The target was peptidyl-prolyl cis-trans isomerase C: MANKVKASHILVDKHSQAEKIHDQVTKHNFSNLAKNFSTCPSRKKGGNLGEFGRGQMVKEFDKVVFAMEVGEISKPVKTKFGYHIIMRTK

The starting binder was a nanobody, numbered here sequentially along its chain: QVQLVESGGGLVQVGGSLRLSCVVSGSPFDKNYIGWYRQAPGKRREMVADIARSGSTTYAGSVKGRFTISRDNAKKTSYLQMNNVKPEDTGVYYCRLEALRIYWGQGTQVTVSS

A model of the two together, with the target as the first chain:
Amino acid sequence: MANKVKASHILVDKHSQAEKIHDQVTKHNFSNLAKNFSTCPSRKKGGNLGEFGRGQMVKEFDKVVFAMEVGEISKPVKTKFGYHIIMRTK
Amino acid sequence: QVQLVESGGGLVQVGGSLRLSCVVSGSPFDKNYIGWYRQAPGKRREMVADIARSGSTTYAGSVKGRFTISRDNAKKTSYLQMNNVKPEDTGVYYCRLEALRIYWGQGTQVTVSS
């Protein structure tokens, strides 16, 4: 069955930046941290990526987000775009 | 919304040349990679060439020296120049945009005839 999820993310260039963000991130401050620190245009929407199915994001991102529970915030995830902190919202 | 439209496919003689185009519409993430993939009948889709926004390129060994990928960022277009084509180059050629989210075009048929 095709699954769809909804997620937000914060994208930074360095692992150390991602670790610092992960140390302080919560559901409540996620949007503000994205607006302040993310290098992705989604920062303007608090990191919101909207809804997507399997195979619609790069593989490393896809693998992590589809294994997360709703409400979970990930450890830093490396892709060729940098380091992501992911929050699954649906 | 981001869409990819390929054009330029068709019939080409062995040893001939053909140029494929992929026009990207919408507003994808600036840091992105455009690739060309192909699928021959009964085979899996395989990477042919890839180009970063910076212009850095990667090629499959089977096409290196014969195919050239380029991109015009202002026109939001990628080109695949296919030279000295061989029968094994026959297949459907797909444009792929990797901009965190992955987008595919509809494909364009290339048929190499003897």
């Amino acid at each position: 069955m095709a699954n769809k999820v909804k997620a937000s993310h914060i994208l930074v260039d360095k692992h150390s930046q991602a670790e610092k963000i992960h140390d302080q991130v919560t559901k409540h401050n996620f949007s503000n941290l994205a607006k302040n620190f993310s290098t992705c245009p989604s920062r303007k929407k608090g990191g919101n990526l909207g809804e997507f199915g399997r195979g619609q994001m790069v593989k490393e991102f896809d693998k992590v987000v589809f294994a997360m529970e709703v409400g979970e915030i990930s450890k830093p995830v490396k892709t060729k775009f940098g380091y992501h902190i992911i929050m699954r919202t649906k | 919304q981001v869409q990819l439209v390929e054009s330029g496919g068709g019939l080409v003689q062995v040893g001939g040349s053909l140029r494929l185009s992929c026009v990207v519409s919408g507003s994808p993430f600036d840091k992105n990679y455009i690739g060309w993939y192909r699928q021959a009948p009964g085979k899996r889709r395989e990477m042919v060439a890839d180009i970063a926004r910076s212009g850095s390129t990667t090629y499959a060994g089977s096409v290196k020296g014969r195919f050239t990928i380029s991109r015009d960022n202002a026109k939001k277009t990628s080109y695949l120049q296919m030279n000295n084509v061989k029968p094994e180059d026959t297949g459907v050629y797909y444009c792929r945009l990797e901009a965190l989210r992955i987008y595919w075009g509809q494909g364009t048929q290339v048929t190499v005839s003897s």

The target site combined strand residues H9, L11, L49, F52 and H84, helical P41 and F61, and loops bearing C40, G55 to V58, K80 and F81. From the binder's CDR1, F29 lay against target L11, C40, P41 and F81, with K31 and Y33 also meeting F81. In CDR3, E98 formed a salt bridge with target K80, while L100, R101 and I102 made hydrogen bonds to the backbone of target V58, L49 and Q56, respectively. All structures and binding effects described here were computed, and none was measured in a laboratory.

## Y33→Q and I102→Y

The mutant carrying Y33→Q and I102→Y showed a loss of predicted affinity. Binder Y33 had rested against target K80 and F81, whereas glutamine offered only a hydrogen bond to K80. Binder K31 and E98 also lost touch with target F81, although L100 reached target H84. Y102 preserved the isoleucine's contacts. Reduced cover over F81 was a plausible cause, but the two mutations were not separated.

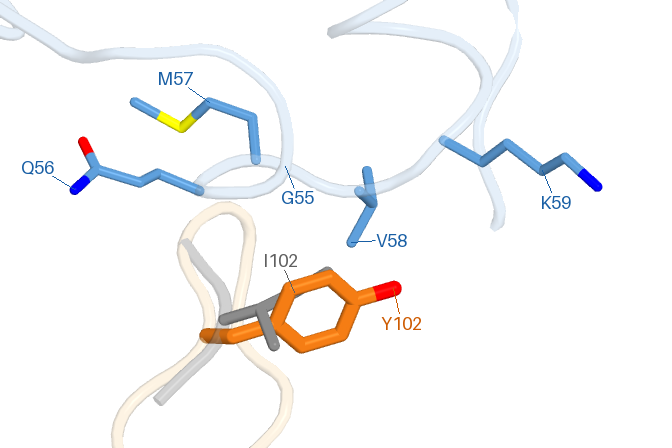
I102→Y beside target G55 to K59, with the old side chain gray, the new one orange and target residues blue. In every panel, a dashed line is a polar contact in that particular model; a bond that most other predictions lack is treated as absent in the text.

## Y33→W and R101→S

With Y33→W and R101→S in the binder, predicted binding fell sharply. No reliable complex emerged. Tryptophan placed a larger ring where tyrosine had met target K80 and F81, and serine lacked the reach of an arginine that had lain along target M57. Either could have been responsible.

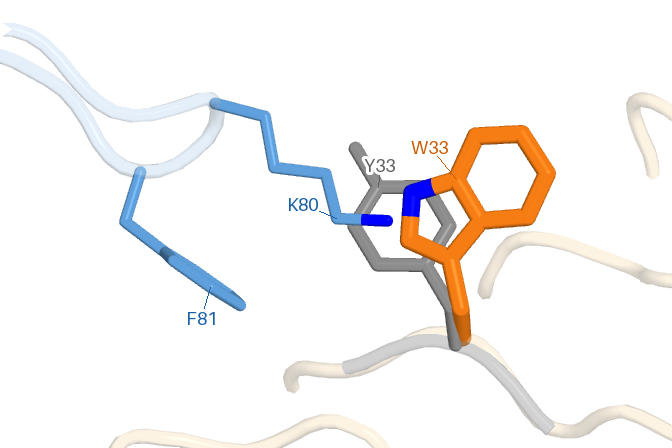
Y33→W near target K80 and F81, with the mutant laid onto the earlier design's pose.

## L100→I and R101→H

For L100→I with R101→H, the computed verdict was an impaired binder. Isoleucine kept the backbone hydrogen bond to target V58, but exchanged leucine's partners, target L49, M57 and F61, for H9, C40, F81 and H84. Histidine touched target L49 and M57 without making arginine's hydrogen bond to the L49 backbone. That missing bond may have mattered, though the shift at binder position 100 confounded the comparison.

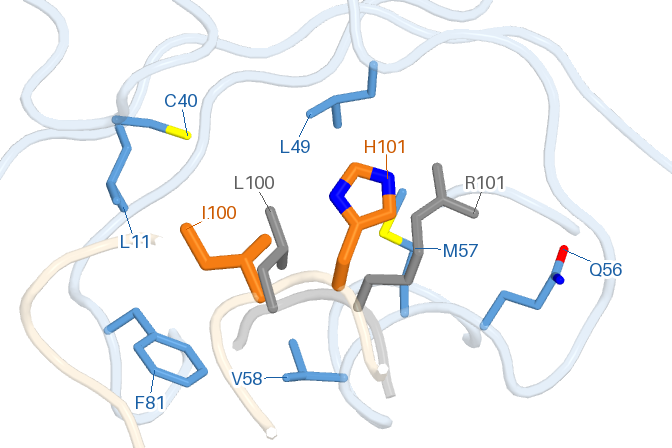
L100→I and R101→H among target L11, C40, L49, M57, V58 and F81.

## F29→D and K31→G

F29→D and K31→G left the binder much weaker in the prediction. The mutant could not be placed on the target with confidence. Aspartate put a charge where phenylalanine had covered the largely nonpolar target L11, C40, P41 and F81, and glycine removed a side chain that had touched F81. Both changes probably reduced the nonpolar surface that CDR1 could bury.

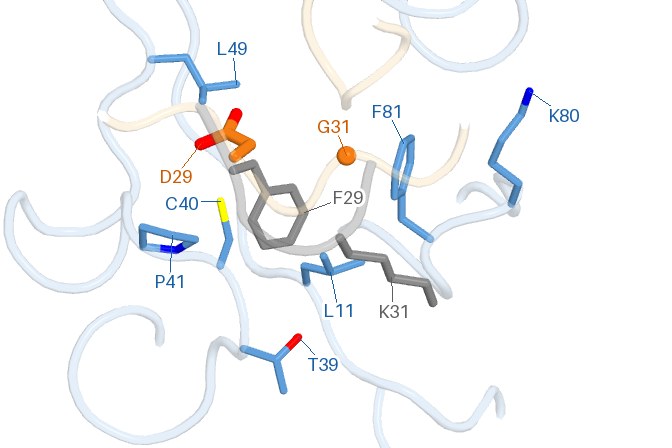
F29→D and K31→G near target L11, C40, P41, K80 and F81.

## E98→A and R101→T

Binding was modelled for E98→A with R101→T, and the pair hurt it badly. The bound arrangement became uncertain. Alanine could not replace the salt bridge to target K80, and threonine was probably too short to reproduce arginine's hydrogen bond to target L49. CDR3 had given up both of its charged side chains at once, so the cost could not be apportioned.

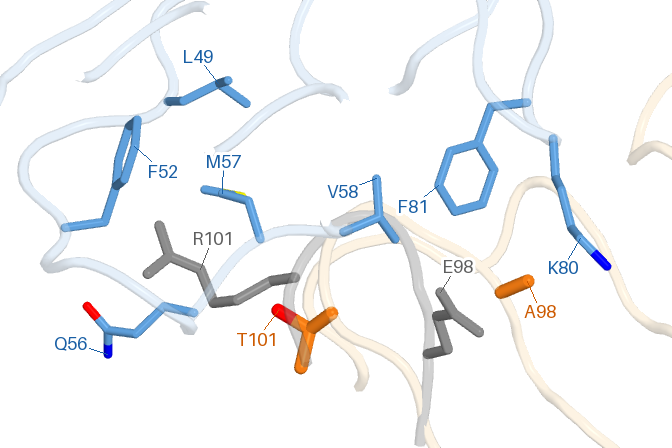
R101→T and E98→A near target L49, M57, V58, K80 and F81.

## R101→N

The R101→N mutant, built from the still unchanged working design, was predicted to be by far the weaker binder. It too yielded no dependable complex, and this time a single mutation was responsible. Asparagine can donate hydrogen bonds, but it is short and uncharged. Arginine's value presumably lay in combining a long chain, which rested on target M57, with a tip that could reach the backbone of target L49.

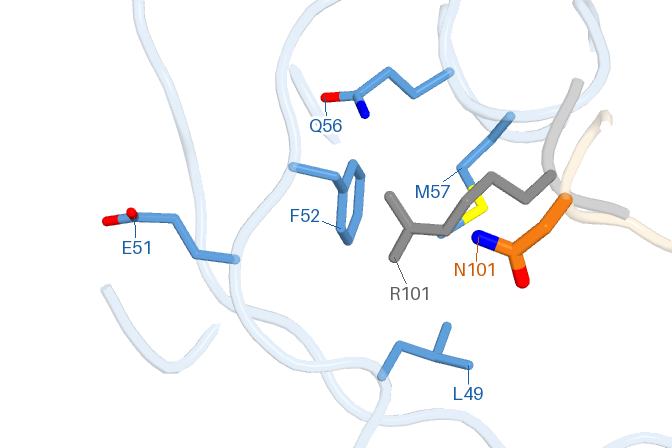
R101→N near target L49, E51, F52, Q56 and M57.

## L100→V

L100→V gave a gain in predicted affinity and became the working design. The backbone hydrogen bond to target V58 survived, while the side chain traded target L49, M57 and F61 for F81 and H84. Valine is shorter than leucine and branches next to the backbone, which may have seated it more comfortably against these rings. Isoleucine had reached both rings in an unfavorable double mutant, so touching them did not by itself ensure a gain.

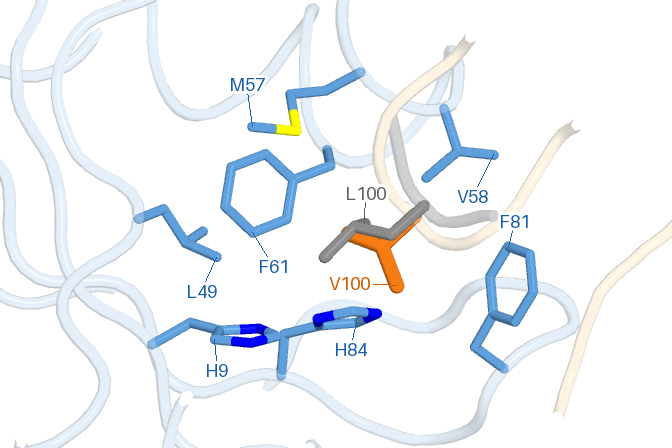
L100→V among target H9, L49, M57, V58, F61, F81 and H84.

## F29→V and A99→R

When F29→V and A99→R were introduced, expected binding dropped steeply. Binder F29 had spanned target L11, T39, C40, P41 and F81, but valine held no lasting contact. Arginine leaned on target F81, which alanine had only grazed, and binder V100 shifted from F81 to target F61. Binder K31 gained a hydrogen bond to the target K80 backbone. These additions evidently did not offset the loss of the ring, the intrusion of arginine, or both.

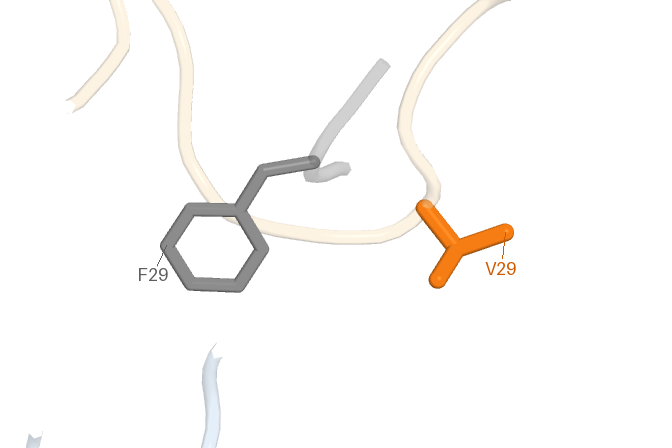
F29→V, with the old binder laid onto the new pose and no target residue close enough to be drawn.

## A99→Y and I102→L

The prediction for A99→Y with I102→L was a severely impaired binder. No convincing docked structure was obtained. Tyrosine added a large ring at the edge of target F81, and leucine moved the branch point of a residue that had lain against target Q56 and M57. Crowding at binder position 99 was one possible explanation, but neither mutation was examined alone.

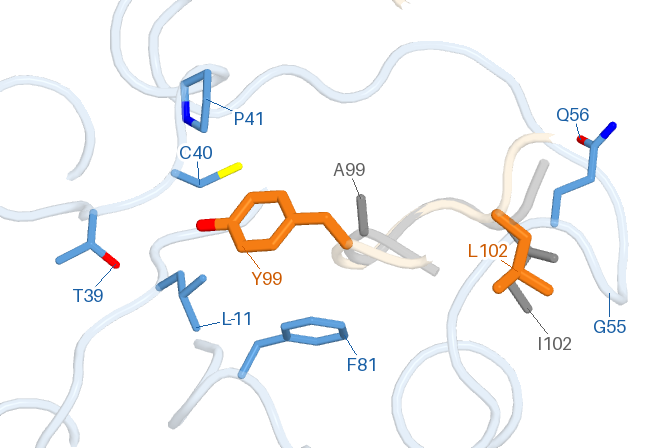
I102→L and A99→Y near target C40, P41, G55, Q56 and F81.

## S54→D and E98→D

S54→D and E98→D made the binder stronger in the model, and both were carried forward. Position 54, in CDR2, had no persistent target contact before or after. D98 retained the salt bridge to target K80 and the contact with V58, but no longer touched F81. Meanwhile, binder Y33 gained a hydrogen bond to the target K80 backbone, and I102 came against target V58. The shorter acid may have let the surfaces settle closer, although a contribution from D54 could not be excluded.

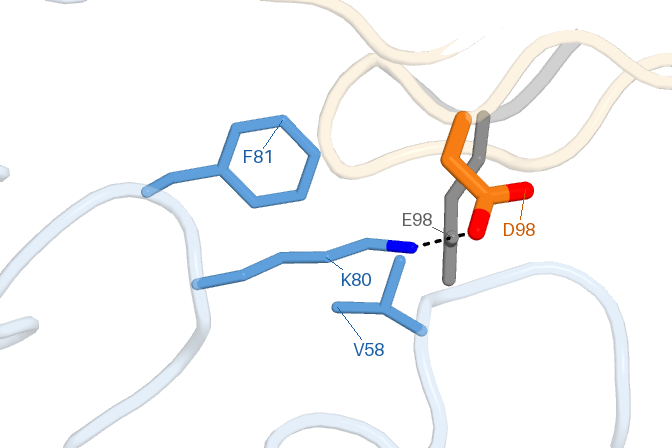
E98→D beside target V58, K80 and F81.

## S56→R

Binding was computed for the binder mutation S56→R, which neither helped nor hurt appreciably. Neither serine nor arginine engaged the target steadily from this CDR2 position, so the added bulk and charge probably faced solvent. The working design kept its serine.

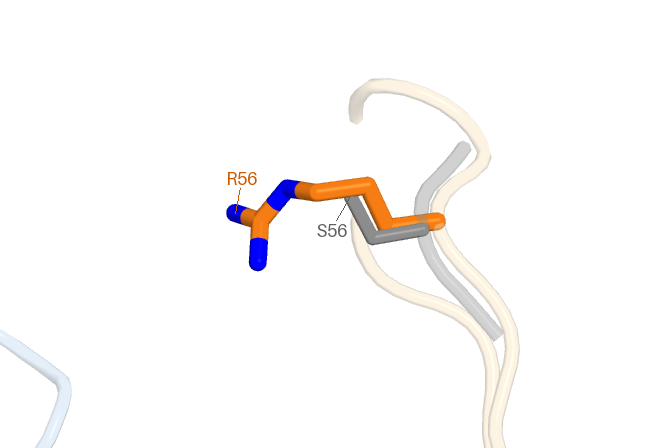
S56→R in the binder, with no target residue close enough to be drawn.

## Y33→W and I102→M

Against the working design, the mutant with Y33→W and I102→M was predicted to bind far more weakly. Tryptophan still met target K80 and F81, but lacked tyrosine's hydrogen bond to the K80 backbone. Methionine kept the backbone hydrogen bond to target Q56 and lay against M57 and V58, while losing the nonpolar contact with Q56. These modest changes did not fully explain so large a decline.

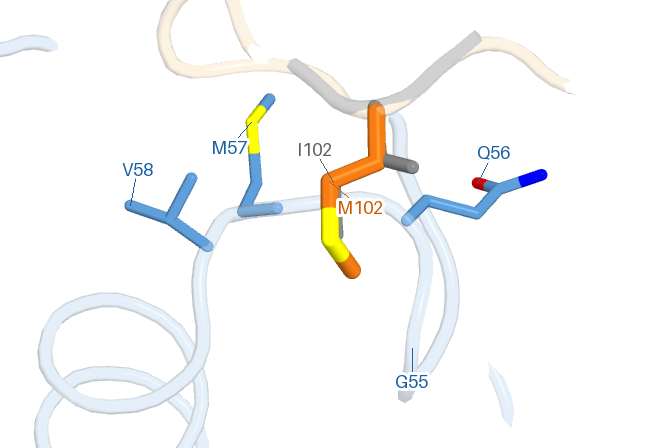
I102→M beside target G55, Q56, M57 and V58.

## D30→M and R53→D

The combination of D30→M and R53→D raised predicted affinity and was adopted as the working design. Binder D30 had made no stable contact, whereas methionine settled against target P41 and F81, rings well suited to a flexible nonpolar chain. Binder K31 gained a hydrogen bond to the target K80 backbone, and F29 withdrew from target L11, T39 and C40, so those contacts proved dispensable in this setting. Position 53 stayed clear of the target. Methionine was the likelier source of the gain, though it was never tested separately.

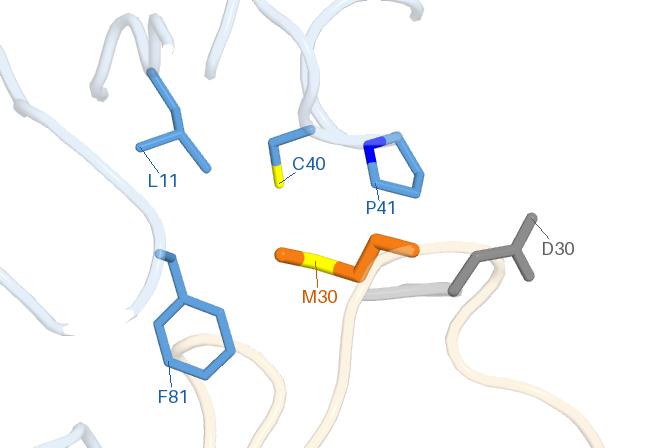
D30→M near target L11, C40, P41 and F81.

## K31→S

With K31→S alone, predicted binding went down. Serine merely brushed target F81, and the hydrogen bond from binder position 31 to the target K80 backbone disappeared. So did the corresponding bond from binder Y33. Lysine thus appeared to help hold CDR1 in a position where both residues could engage this target loop.

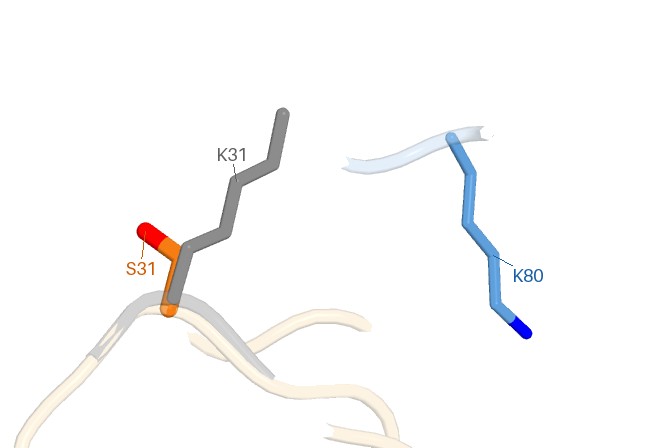
K31→S beside target K80.

## A99→W and R101→W

For A99→W with R101→W, the modelled result was a greatly impaired binder. Its placement on the target was unresolved. One tryptophan replaced a small residue next to target F81, and the other replaced the arginine that linked target M57 and L49. Two rigid rings may have crowded the site, and the earlier asparagine mutant suggested that losing arginine could be costly in itself.

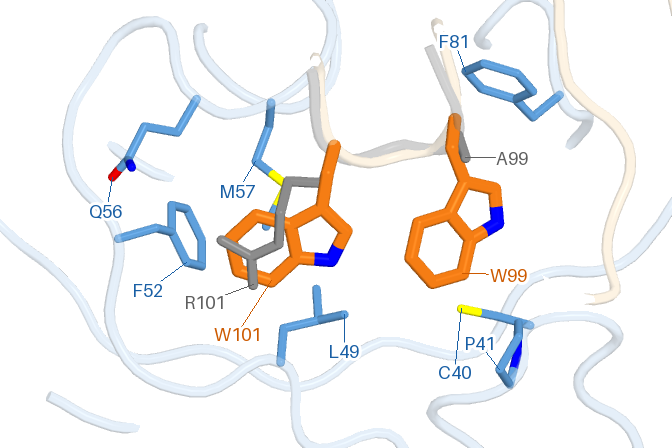
R101→W and A99→W near target C40, P41, L49, F52, M57 and F81.

## T58→I and V100→L

The binder mutations T58→I and V100→L left a weaker predicted binder. Position 58, in CDR2, made no regular target contact in either form. Valine, which in the working design nestled among target H9, F61, F81 and H84, gave way to a leucine that returned to L49, M57 and F61. Binder I102 also loosened its contact with target Q56. The result agreed with the earlier single mutation in favoring valine over leucine.

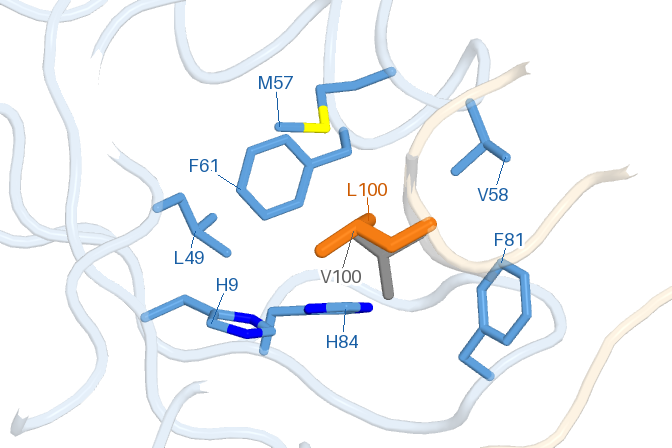
V100→L among target H9, L49, M57, V58, F61, F81 and H84.

## A99→P and V100→M

Binding was calculated for A99→P with V100→M, and it suffered heavily. The model offered no trustworthy complex. Proline restricts the backbone and might have distorted CDR3 just before its hydrogen bond to target V58. Methionine, longer and unbranched, might also have fitted poorly among the rings surrounding valine.

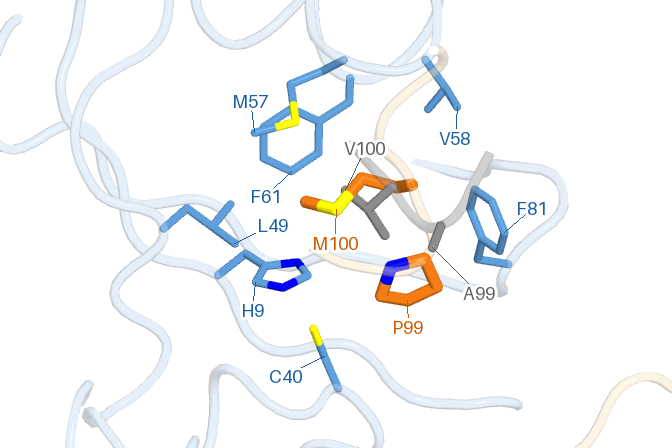
V100→M and A99→P near target H9, C40, L49, M57, V58, F61 and F81.

## What the predictions favored

The best design carried D30→M, R53→D, S54→D, E98→D and L100→V: QVQLVESGGGLVQVGGSLRLSCVVSGSPFMKNYIGWYRQAPGKRREMVADIADDGSTTYAGSVKGRFTISRDNAKKTSYLQMNNVKPEDTGVYYCRLDAVRIYWGQGTQVTVSS

Its interface was modelled with confidence, and it was predicted to bind far better than the starting nanobody.

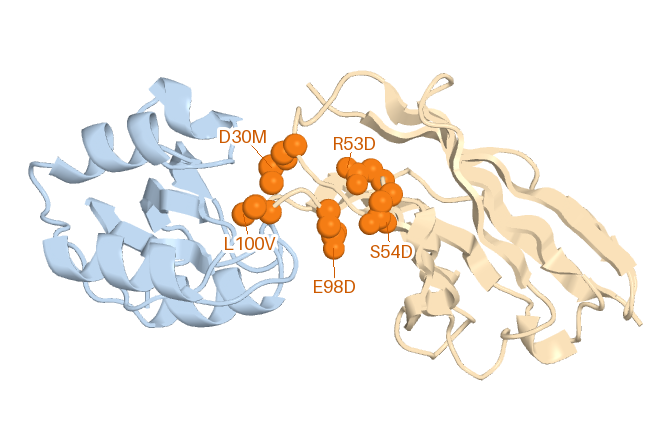
The final complex, with the target pale blue, the binder pale orange and side chains that differ from the start as orange spheres.

The predictions favored a CDR3 whose backbone bonded to target V58 and Q56 through binder positions 100 and 102. Position 100 did best with a compact valine among the target's rings, and position 101 with an arginine long enough to cross target M57 and reach the L49 backbone. An acid at 98 paired with target K80, and isoleucine at 102 covered target Q56 to V58. In CDR1, the favored arrangement had a nonpolar methionine at 30 against target P41 and F81, with K31 and Y33 bonding to the target K80 backbone. CDR2 made no evident direct contribution.

The clearest changes to avoid were R101→N, K31→S and a return to leucine at 100. Replacing binder F29, Y33, A99 or I102, or removing the acid at 98, also accompanied predicted losses, but only in double mutants, so the case against each remained less certain.